Shaping a nanobody to fit a RelE/StbE toxin

A glutamate juts from a helix of this target, a negative charge flanked by arginines and greasy side chains. The protein is an mRNA interferase toxin of the RelE/StbE family, from a type II toxin-antitoxin system, and the binder is a nanobody. All structures and binding effects here are computed, and none has been measured.

The target: MYKLAIKEKLDKKFKKLQKKDKEMLRLIERKVRDILEDPYRFKPLRKPLQNKRRVHIGGSFVLIYEVNEEEKIVTLFDFDHHDNVYKIIPPIF

The starting nanobody: QVQLVESGGGLVQAEGSLRLSCLVSGDSFNYFAKGWYRQAPGKQREFVARIDVDGDTDYADSVRGRFTISKDNSKKTLYLQMGSLQPEDTAVYYCRLDSLLGYWGQGTQVTVSS

This is the structural model for those sequences.
């Protein structure tokens, strides 16, 4: 079983969601369990960011994560509307 | 829905021992780190012990060497073995599942008499 880490900025977003949209946070947690069972199930981002992976949450949102296989750690990086993915993933060259 | 239910609290004399249990309902037990916290009257809730999914443990300095955290994944149960108890250990003890939603139990009272 993989260990879970959460980037500080994302943890703050989750705390806000717990107050403002707890049902969204429940959906995210369900997907996080899926990730922890099989972190490679969901698609990687395009090169050169293929060390990060994405999963859709509901119809409009994306959770970004990374897998450290050596340490058996899944790190959650960000959660945002799919239209904002370029803001959290810099454009390639 | 996840619920956490503590048991095993009570009144014990100084230098005595207790074992706390926390039964976790639902399917989330195996995925997240879990731990024990306590709150004495008039004080803030404080960390006691934590066990992660691969079994690594961490303890507050005040309980290190006296308390042992453990888990049984098949029973979805978290344990705290408390030894060499002192009056300062008197508190309500809470279990917590460190998921995104951060579930807490209702607490169980531990009272250590001198």
């Amino acid at each position: 079983m993989y260990k879970l880490a959460i980037k500080e900025k994302l943890d703050k977003k989750f705390k806000k969601l717990q107050k403002k949209d707890k049902e969204m946070l429940r959906l995210i947690e369900r997907k996080v369990r899926d990730i922890l069972e099989d972190p490679y199930r969901f698609k990687p981002l395009r090169k050169p960011l293929q060390n990060k992976r994405r999963v859709h949450i509901g119809g409009s949102f994306v959770l970004i994560y990374e897998v450290n296989e050596e340490e058996k750690i899944v790190t959650l990086f960000d959660f945002d509307h799919h239209d904002n993915v370029y803001k959290i993933i810099p454009p390639i060259f | 829905q996840v619920q956490l239910v503590e048991s095993g609290g009570g009144l014990v004399q100084a230098e005595g021992s207790l074992r706390l249990s926390c039964l976790v309902s639902g399917d989330s037990f195996n995925y997240f780190a879990k731990g024990w916290y306590r709150q004495a009257p008039g004080k803030q809730r404080e960390f006691v012990a934590r066990i992660d999914v691969d079994g690594d443990t961490d303890y507050a300095d005040s309980v290190r060497g006296r308390f042992t955290i453990s888990k049984d994944n098949s029973k979805k149960t978290l344990y705290l073995q408390m030894g060499s108890l002192q009056p300062e250990d008197t508190a309500v003890y809470y279990c917590r599942l460190d998921s995104l939603l951060g579930y807490w139990g209702q607490g169980t009272q531990v009272t250590v008499s001198s």

Numbering runs sequentially along each chain, with no antibody scheme. The glutamate is the target's E29. At the start, the binder's CDR1 and CDR3 loops meet its helix, while CDR2 reaches the target's K3 on a strand. Each round makes substitutions in the parent, the best binder so far.

Is predicted binding diminished by A33->P + D56->E? A33, in CDR1, has no steady contact, and D56, in CDR2, only grazes the target's K3. No, it is enhanced, and this becomes the parent. E56 forms a salt bridge with K3, plausibly thanks to its longer reach. P33 makes no steady contact either but might stiffen its loop, so the credit cannot be assigned.

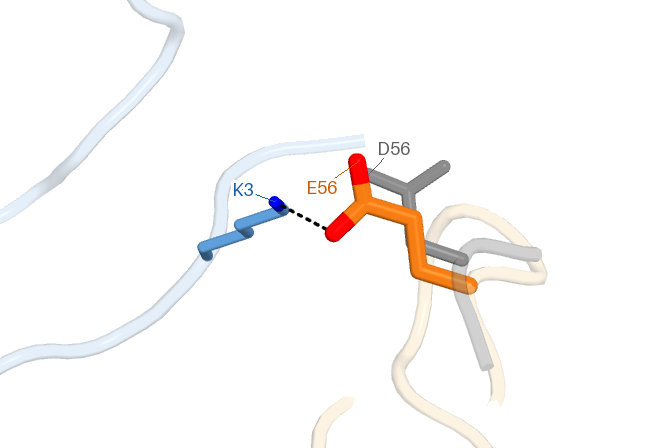
D56->E beside the target's K3, with the old side chain gray, the new one orange and target residues blue. Throughout, dashed lines are the polar contacts of just the one model drawn; the description keeps to bonds found in a majority of the models.

Would D54->R make a stronger or a weaker candidate? This CDR2 aspartate packs against the target's K3 and forms a salt bridge with it. Stronger, the prediction says, and R54 is carried forward. The arginine hydrogen-bonds to the target backbone at M1, E71 and K72, while the binder's D52 takes up a salt bridge with K3. Those gains appear to outweigh placing a positive charge near the lysine.

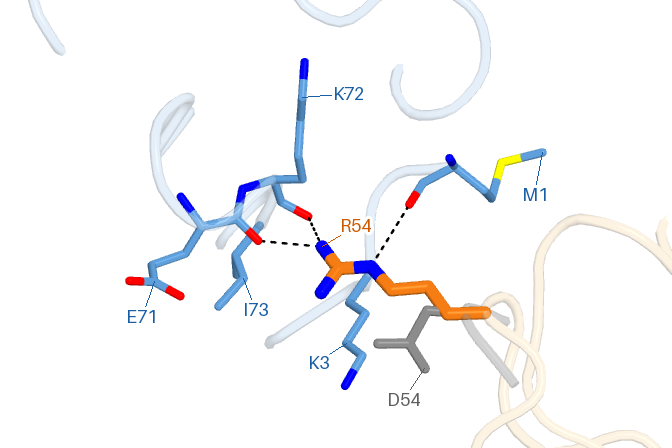
D54->R with the target's M1, K3, E71, K72 and I73.

Does L101->F + Y103->F raise binding? In CDR3, L101 lies against the target's K22, L25, R26 and E29, with backbone hydrogen bonds to Q18 and E29. Y103 just brushes E29. It doesn't; predicted binding falls sharply, and the parent stays. The variant has no reliable placement on the target. A ring may fit poorly at 101, though the lost hydroxyl at 103 could also matter.

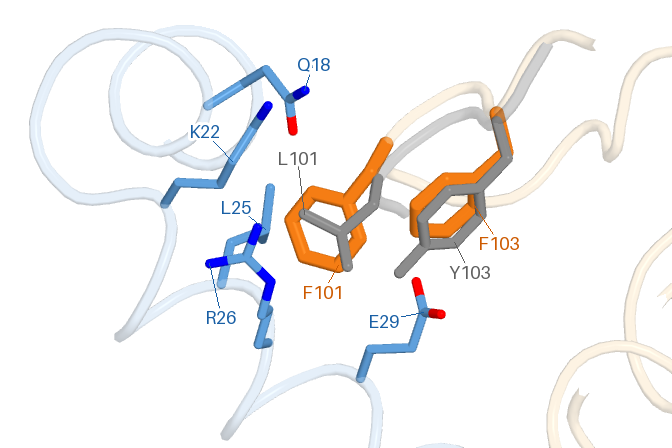
L101->F + Y103->F overlaid on the parent's pose, near the target's Q18, K22, L25, R26 and E29.

Were the binder to carry Y31->R + R54->L, how would it fare? Y31, in CDR1, rests on the target's M1, R33, L36 and E37 and hydrogen-bonds to E37, while R54 bonds to the target backbone. Likely far worse than the parent, with no dependable pose predicted. Leucine cannot make the arginine's side-chain hydrogen bonds, and R31 might be repelled by the target's R33.

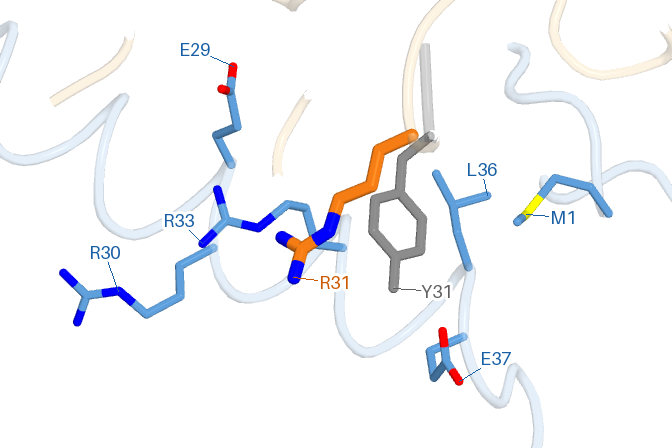
Y31->R overlaid on the parent's pose, among target residues including M1, R33, L36 and E37.

Does S99->T + L100->I reduce affinity? In CDR3, S99 hydrogen-bonds to the target's E29. L100 nestles against the target's F14, L25, I28 and E29, and its backbone also bonds to E29. Yes, predicted affinity drops steeply. T99 keeps its bond and I100 keeps the packing, adding the target's V32, but the backbone bond disappears. The binder shifts, and its S28 loses hydrogen bonds to the target's E29 and R33. Both new side chains branch next to the backbone, which may distort the loop.

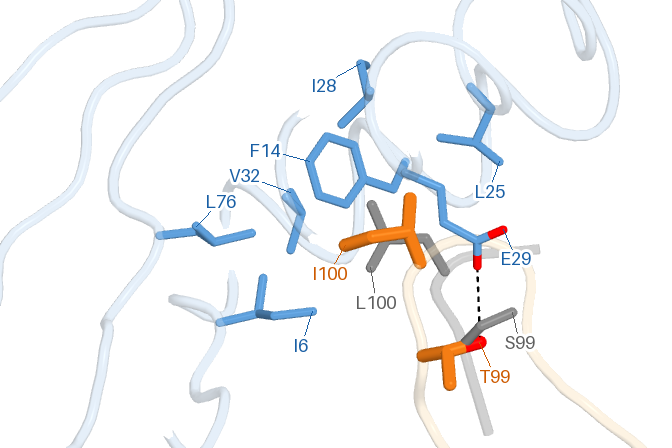
S99->T + L100->I with target residues including F14, L25, I28, E29 and V32.

Is binding diminished in the S28->Y + G102->K variant? S28, in CDR1, hydrogen-bonds to the target's E29 and R33, and G102, in CDR3, has no steady partner. No, it is predicted to improve, and this is the new parent. Y28 keeps a bond to E29 and packs against both E29 and R33. The binder's D27 gains a salt bridge to R33, though Y31 loses its bond to E37. K102 makes no steady contact, so the ring's added surface is the more visible explanation, but the pair cannot be separated.

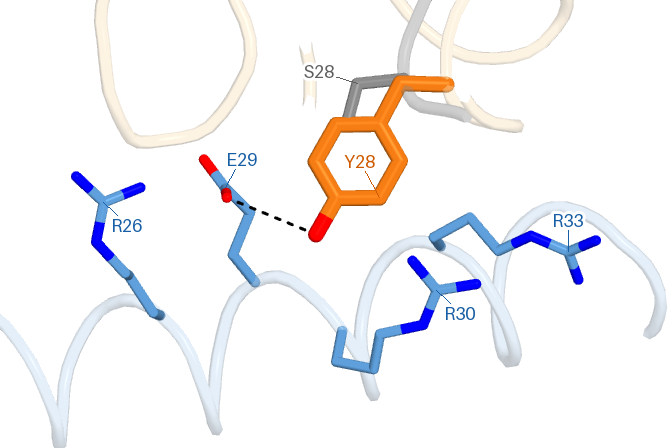
S28->Y with the target's R26, E29, R30 and R33.

Would D27->T + L101->Y be a stronger or a weaker candidate? D27, in CDR1, forms salt bridges with the target's R30 and R33, and L101 now packs against Q18, K22 and L25, its backbone bonded to E29. Much weaker, by prediction. T27 manages only a hydrogen bond to R33, and Y101 touches only Q18. Lost charge pairing and an ill-fitting ring could each contribute.

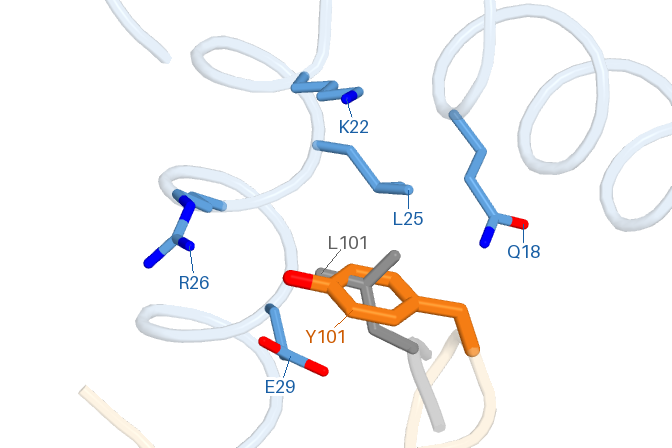
L101->Y with the target's Q18, K22, L25, R26 and E29.

Does Y31->D + L101->D raise binding? Y31 covers the target's M1, R33, L36 and E37, and L101 lies along Q18, K22 and L25. It doesn't; the computed result is far worse, with no settled pose. Despite the positive charges nearby, short aspartates probably cannot replace this packing, and they may be repelled by the target's E37 and E29.

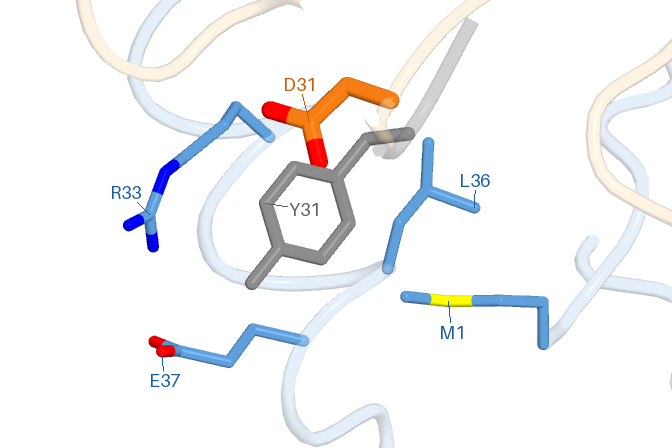
Y31->D overlaid on the parent's pose, near the target's M1, R33, L36 and E37.

Were the binder to carry F32->Y + R54->Y, how would it compare with the parent? F32, in CDR1, packs against the target's V32, R33 and L36, and R54 bonds to the backbone of M1, E71 and K72. Likely much worse, as no convincing complex is predicted. A hydroxyl may be unwelcome in the largely greasy spot around F32, and tyrosine is unlikely to reproduce the arginine's bonds.

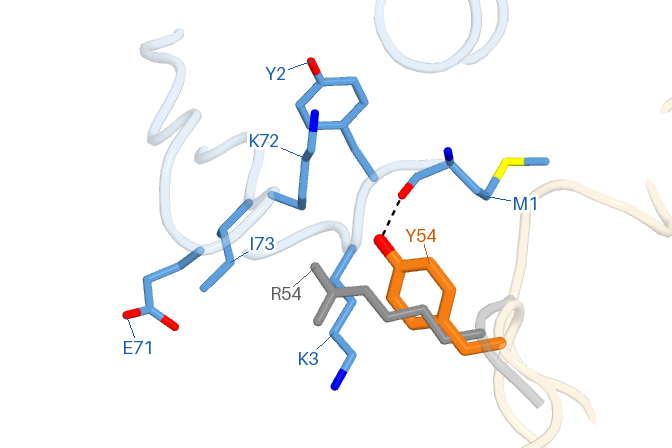
R54->Y with the target's M1, Y2, K3, E71, K72 and I73.

Does F32->Y + L100->Y reduce affinity? F32 meets the target's V32, R33 and L36, while L100 sits against F14, L25, I28 and E29. Yes, predicted affinity is greatly reduced, and the binder's position becomes uncertain. Both substitutions add bulk and polarity against mostly hydrophobic surface, so either could be responsible.

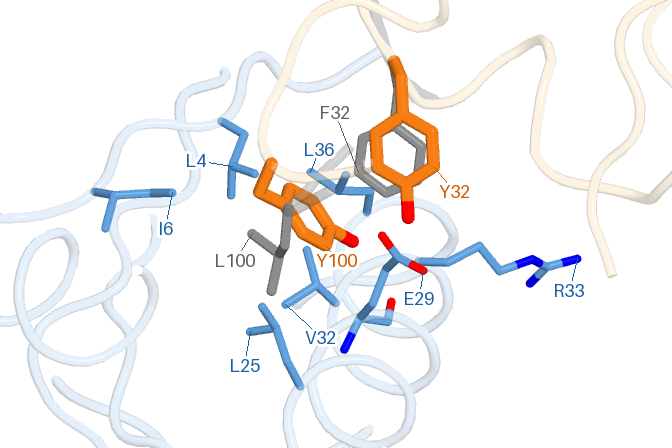
F32->Y + L100->Y overlaid on the parent's pose, with target residues including L25, E29, V32, R33 and L36.

Is binding diminished by Y28->D alone? The tyrosine lies against the target's E29 and R33 and hydrogen-bonds to E29. Yes, greatly diminished in the prediction. D28 forms a salt bridge with R33, but the binder's D27 loses its own. The new carboxylate also sits near E29, against which the binder's S99 and Y103 no longer pack. Like-charge repulsion and the missing ring probably outweigh a salt bridge that has merely changed hands.

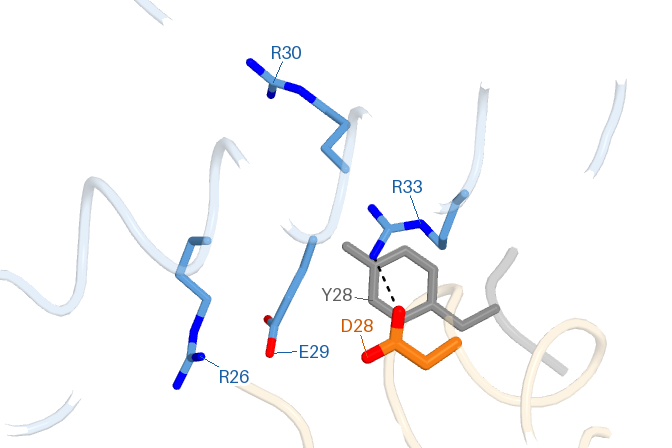
Y28->D with the target's R26, E29, R30 and R33.

Would R54->Y + L100->K give a stronger or a weaker candidate? R54 holds the target backbone at M1, E71 and K72, and L100 occupies the patch around F14, L25 and I28. Far weaker, it seems, with no trustworthy pose computed. Burying a lysine among hydrophobic residues is likely costly even with the target's E29 nearby, and the arginine's bonds are given up too.

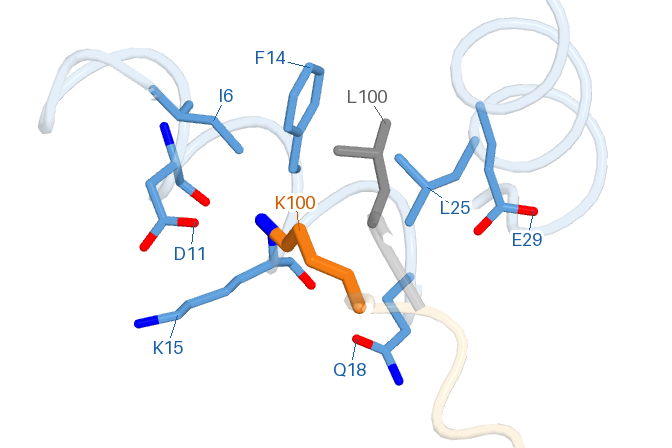
R54->Y + L100->K overlaid on the parent's pose, showing position 100 near target residues including F14, L25 and E29.

Does Y31->L + V53->S raise binding? Y31 touches the target's M1, R33, L36 and E37, and V53, in CDR2, packs against M1 and K3. It doesn't; modelled binding is much lower. L31 keeps the other contacts but misses E37, S53 only skims the target's M1 and Y2, and the binder's F32 loses touch with R33. The smaller side chains seem to leave this part of the interface underfilled.

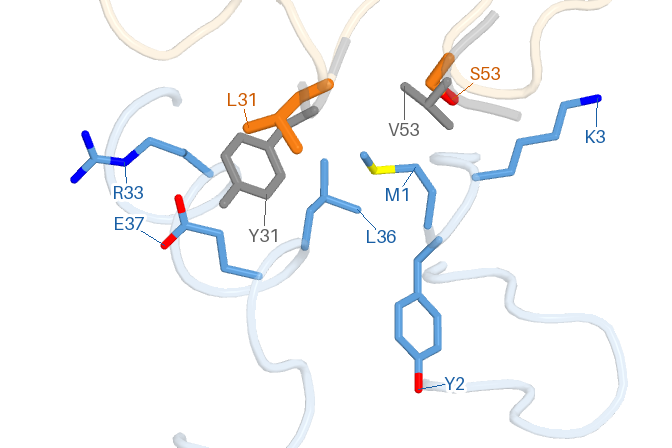
Y31->L + V53->S with the target's M1, Y2, K3, R33, L36 and E37.

Were the binder to carry F32->W + V53->W, how would it fare? F32 leans on the target's V32, R33 and L36, and V53 on M1 and K3. Likely far worse than the parent, since the prediction finds no firm placement. Tryptophan offers more hydrophobic surface, but one or both positions may lack room for it.

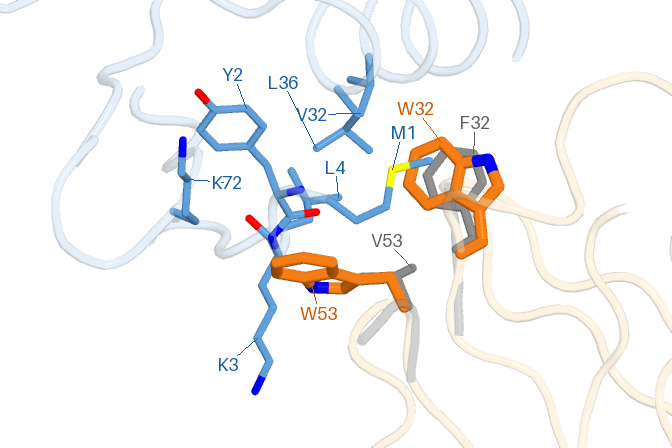
F32->W + V53->W overlaid on the parent's pose, with target residues including M1, K3, V32 and L36.

Does Y103->K reduce affinity? In the current parent, this CDR3 tyrosine packs against the target's E29 and hydrogen-bonds to it. Yes, predicted affinity falls heavily, and no clear pose emerges. Lysine looks like a natural partner for glutamate, but the ring's shape may matter more, or the target's nearby R26 may repel it. Without a pose, the cause stays open.

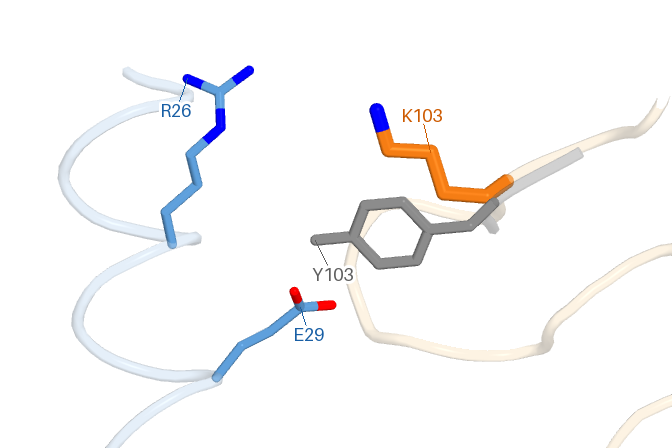
Y103->K overlaid on the parent's pose, near the target's R26 and E29.

Is binding diminished in the D27->L + Y28->G variant? D27 pairs with the target's R30 and R33, while Y28 lies against E29 and R33. Yes, the predicted loss is large. L27 packs against E29 but makes no salt bridges, and G28 has no steady contact. Over in CDR3, L100 loses its backbone bond to E29, suggesting that these CDR1 residues help seat the other loop.

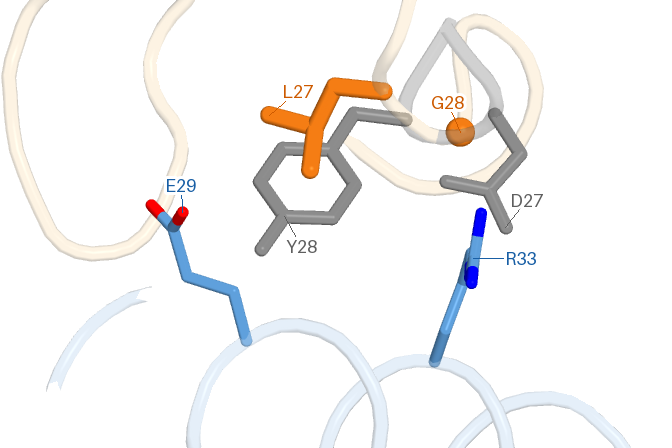
D27->L + Y28->G near the target's E29 and R33, with the parent overlaid on the variant's pose.

The best design carries S28->Y + A33->P + D54->R + D56->E + G102->K. It is predicted to bind far better than the start, and its modelled interface is a confident one.

Its sequence: QVQLVESGGGLVQAEGSLRLSCLVSGDYFNYFPKGWYRQAPGKQREFVARIDVRGETDYADSVRGRFTISKDNSKKTLYLQMGSLQPEDTAVYYCRLDSLLKYWGQGTQVTVSS

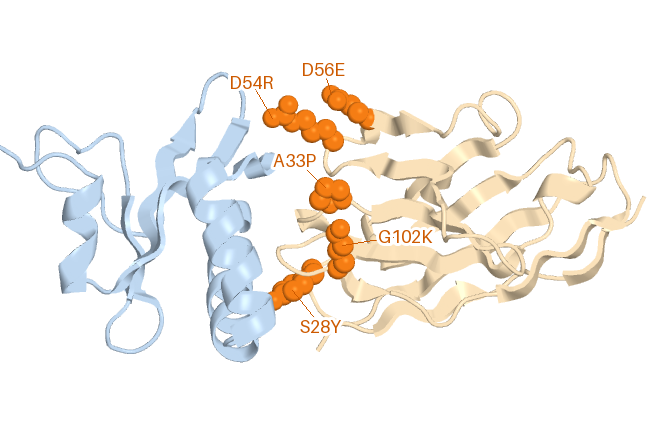
The final complex, with the target pale blue, the binder pale orange and side chains that differ from the start as orange spheres.

So what does this target want? The predictions favor surrounding its E29 with uncharged hydrogen-bond donors: the binder's Y28, S99 and Y103, plus the backbone of L100 and L101. They favor leucines at 100 and 101 against the hydrophobic patch around the target's L25, and Y31 and F32 against the helix near its L36. An aspartate at 27 suits the target's R30 and R33. In CDR2, D52 and E56 pair with the target's K3, V53 packs beside it, and R54 reaches the target backbone.

The predictions disfavor aspartate at 28 and lysine at 103, each tested alone. Paired substitutions give less specific warnings against larger rings at 32, 53, 100 and 101, extra branching near the backbone at 99 and 100, charges at 31, 100 and 101, smaller side chains at 31 and 53, and giving up D27 or R54.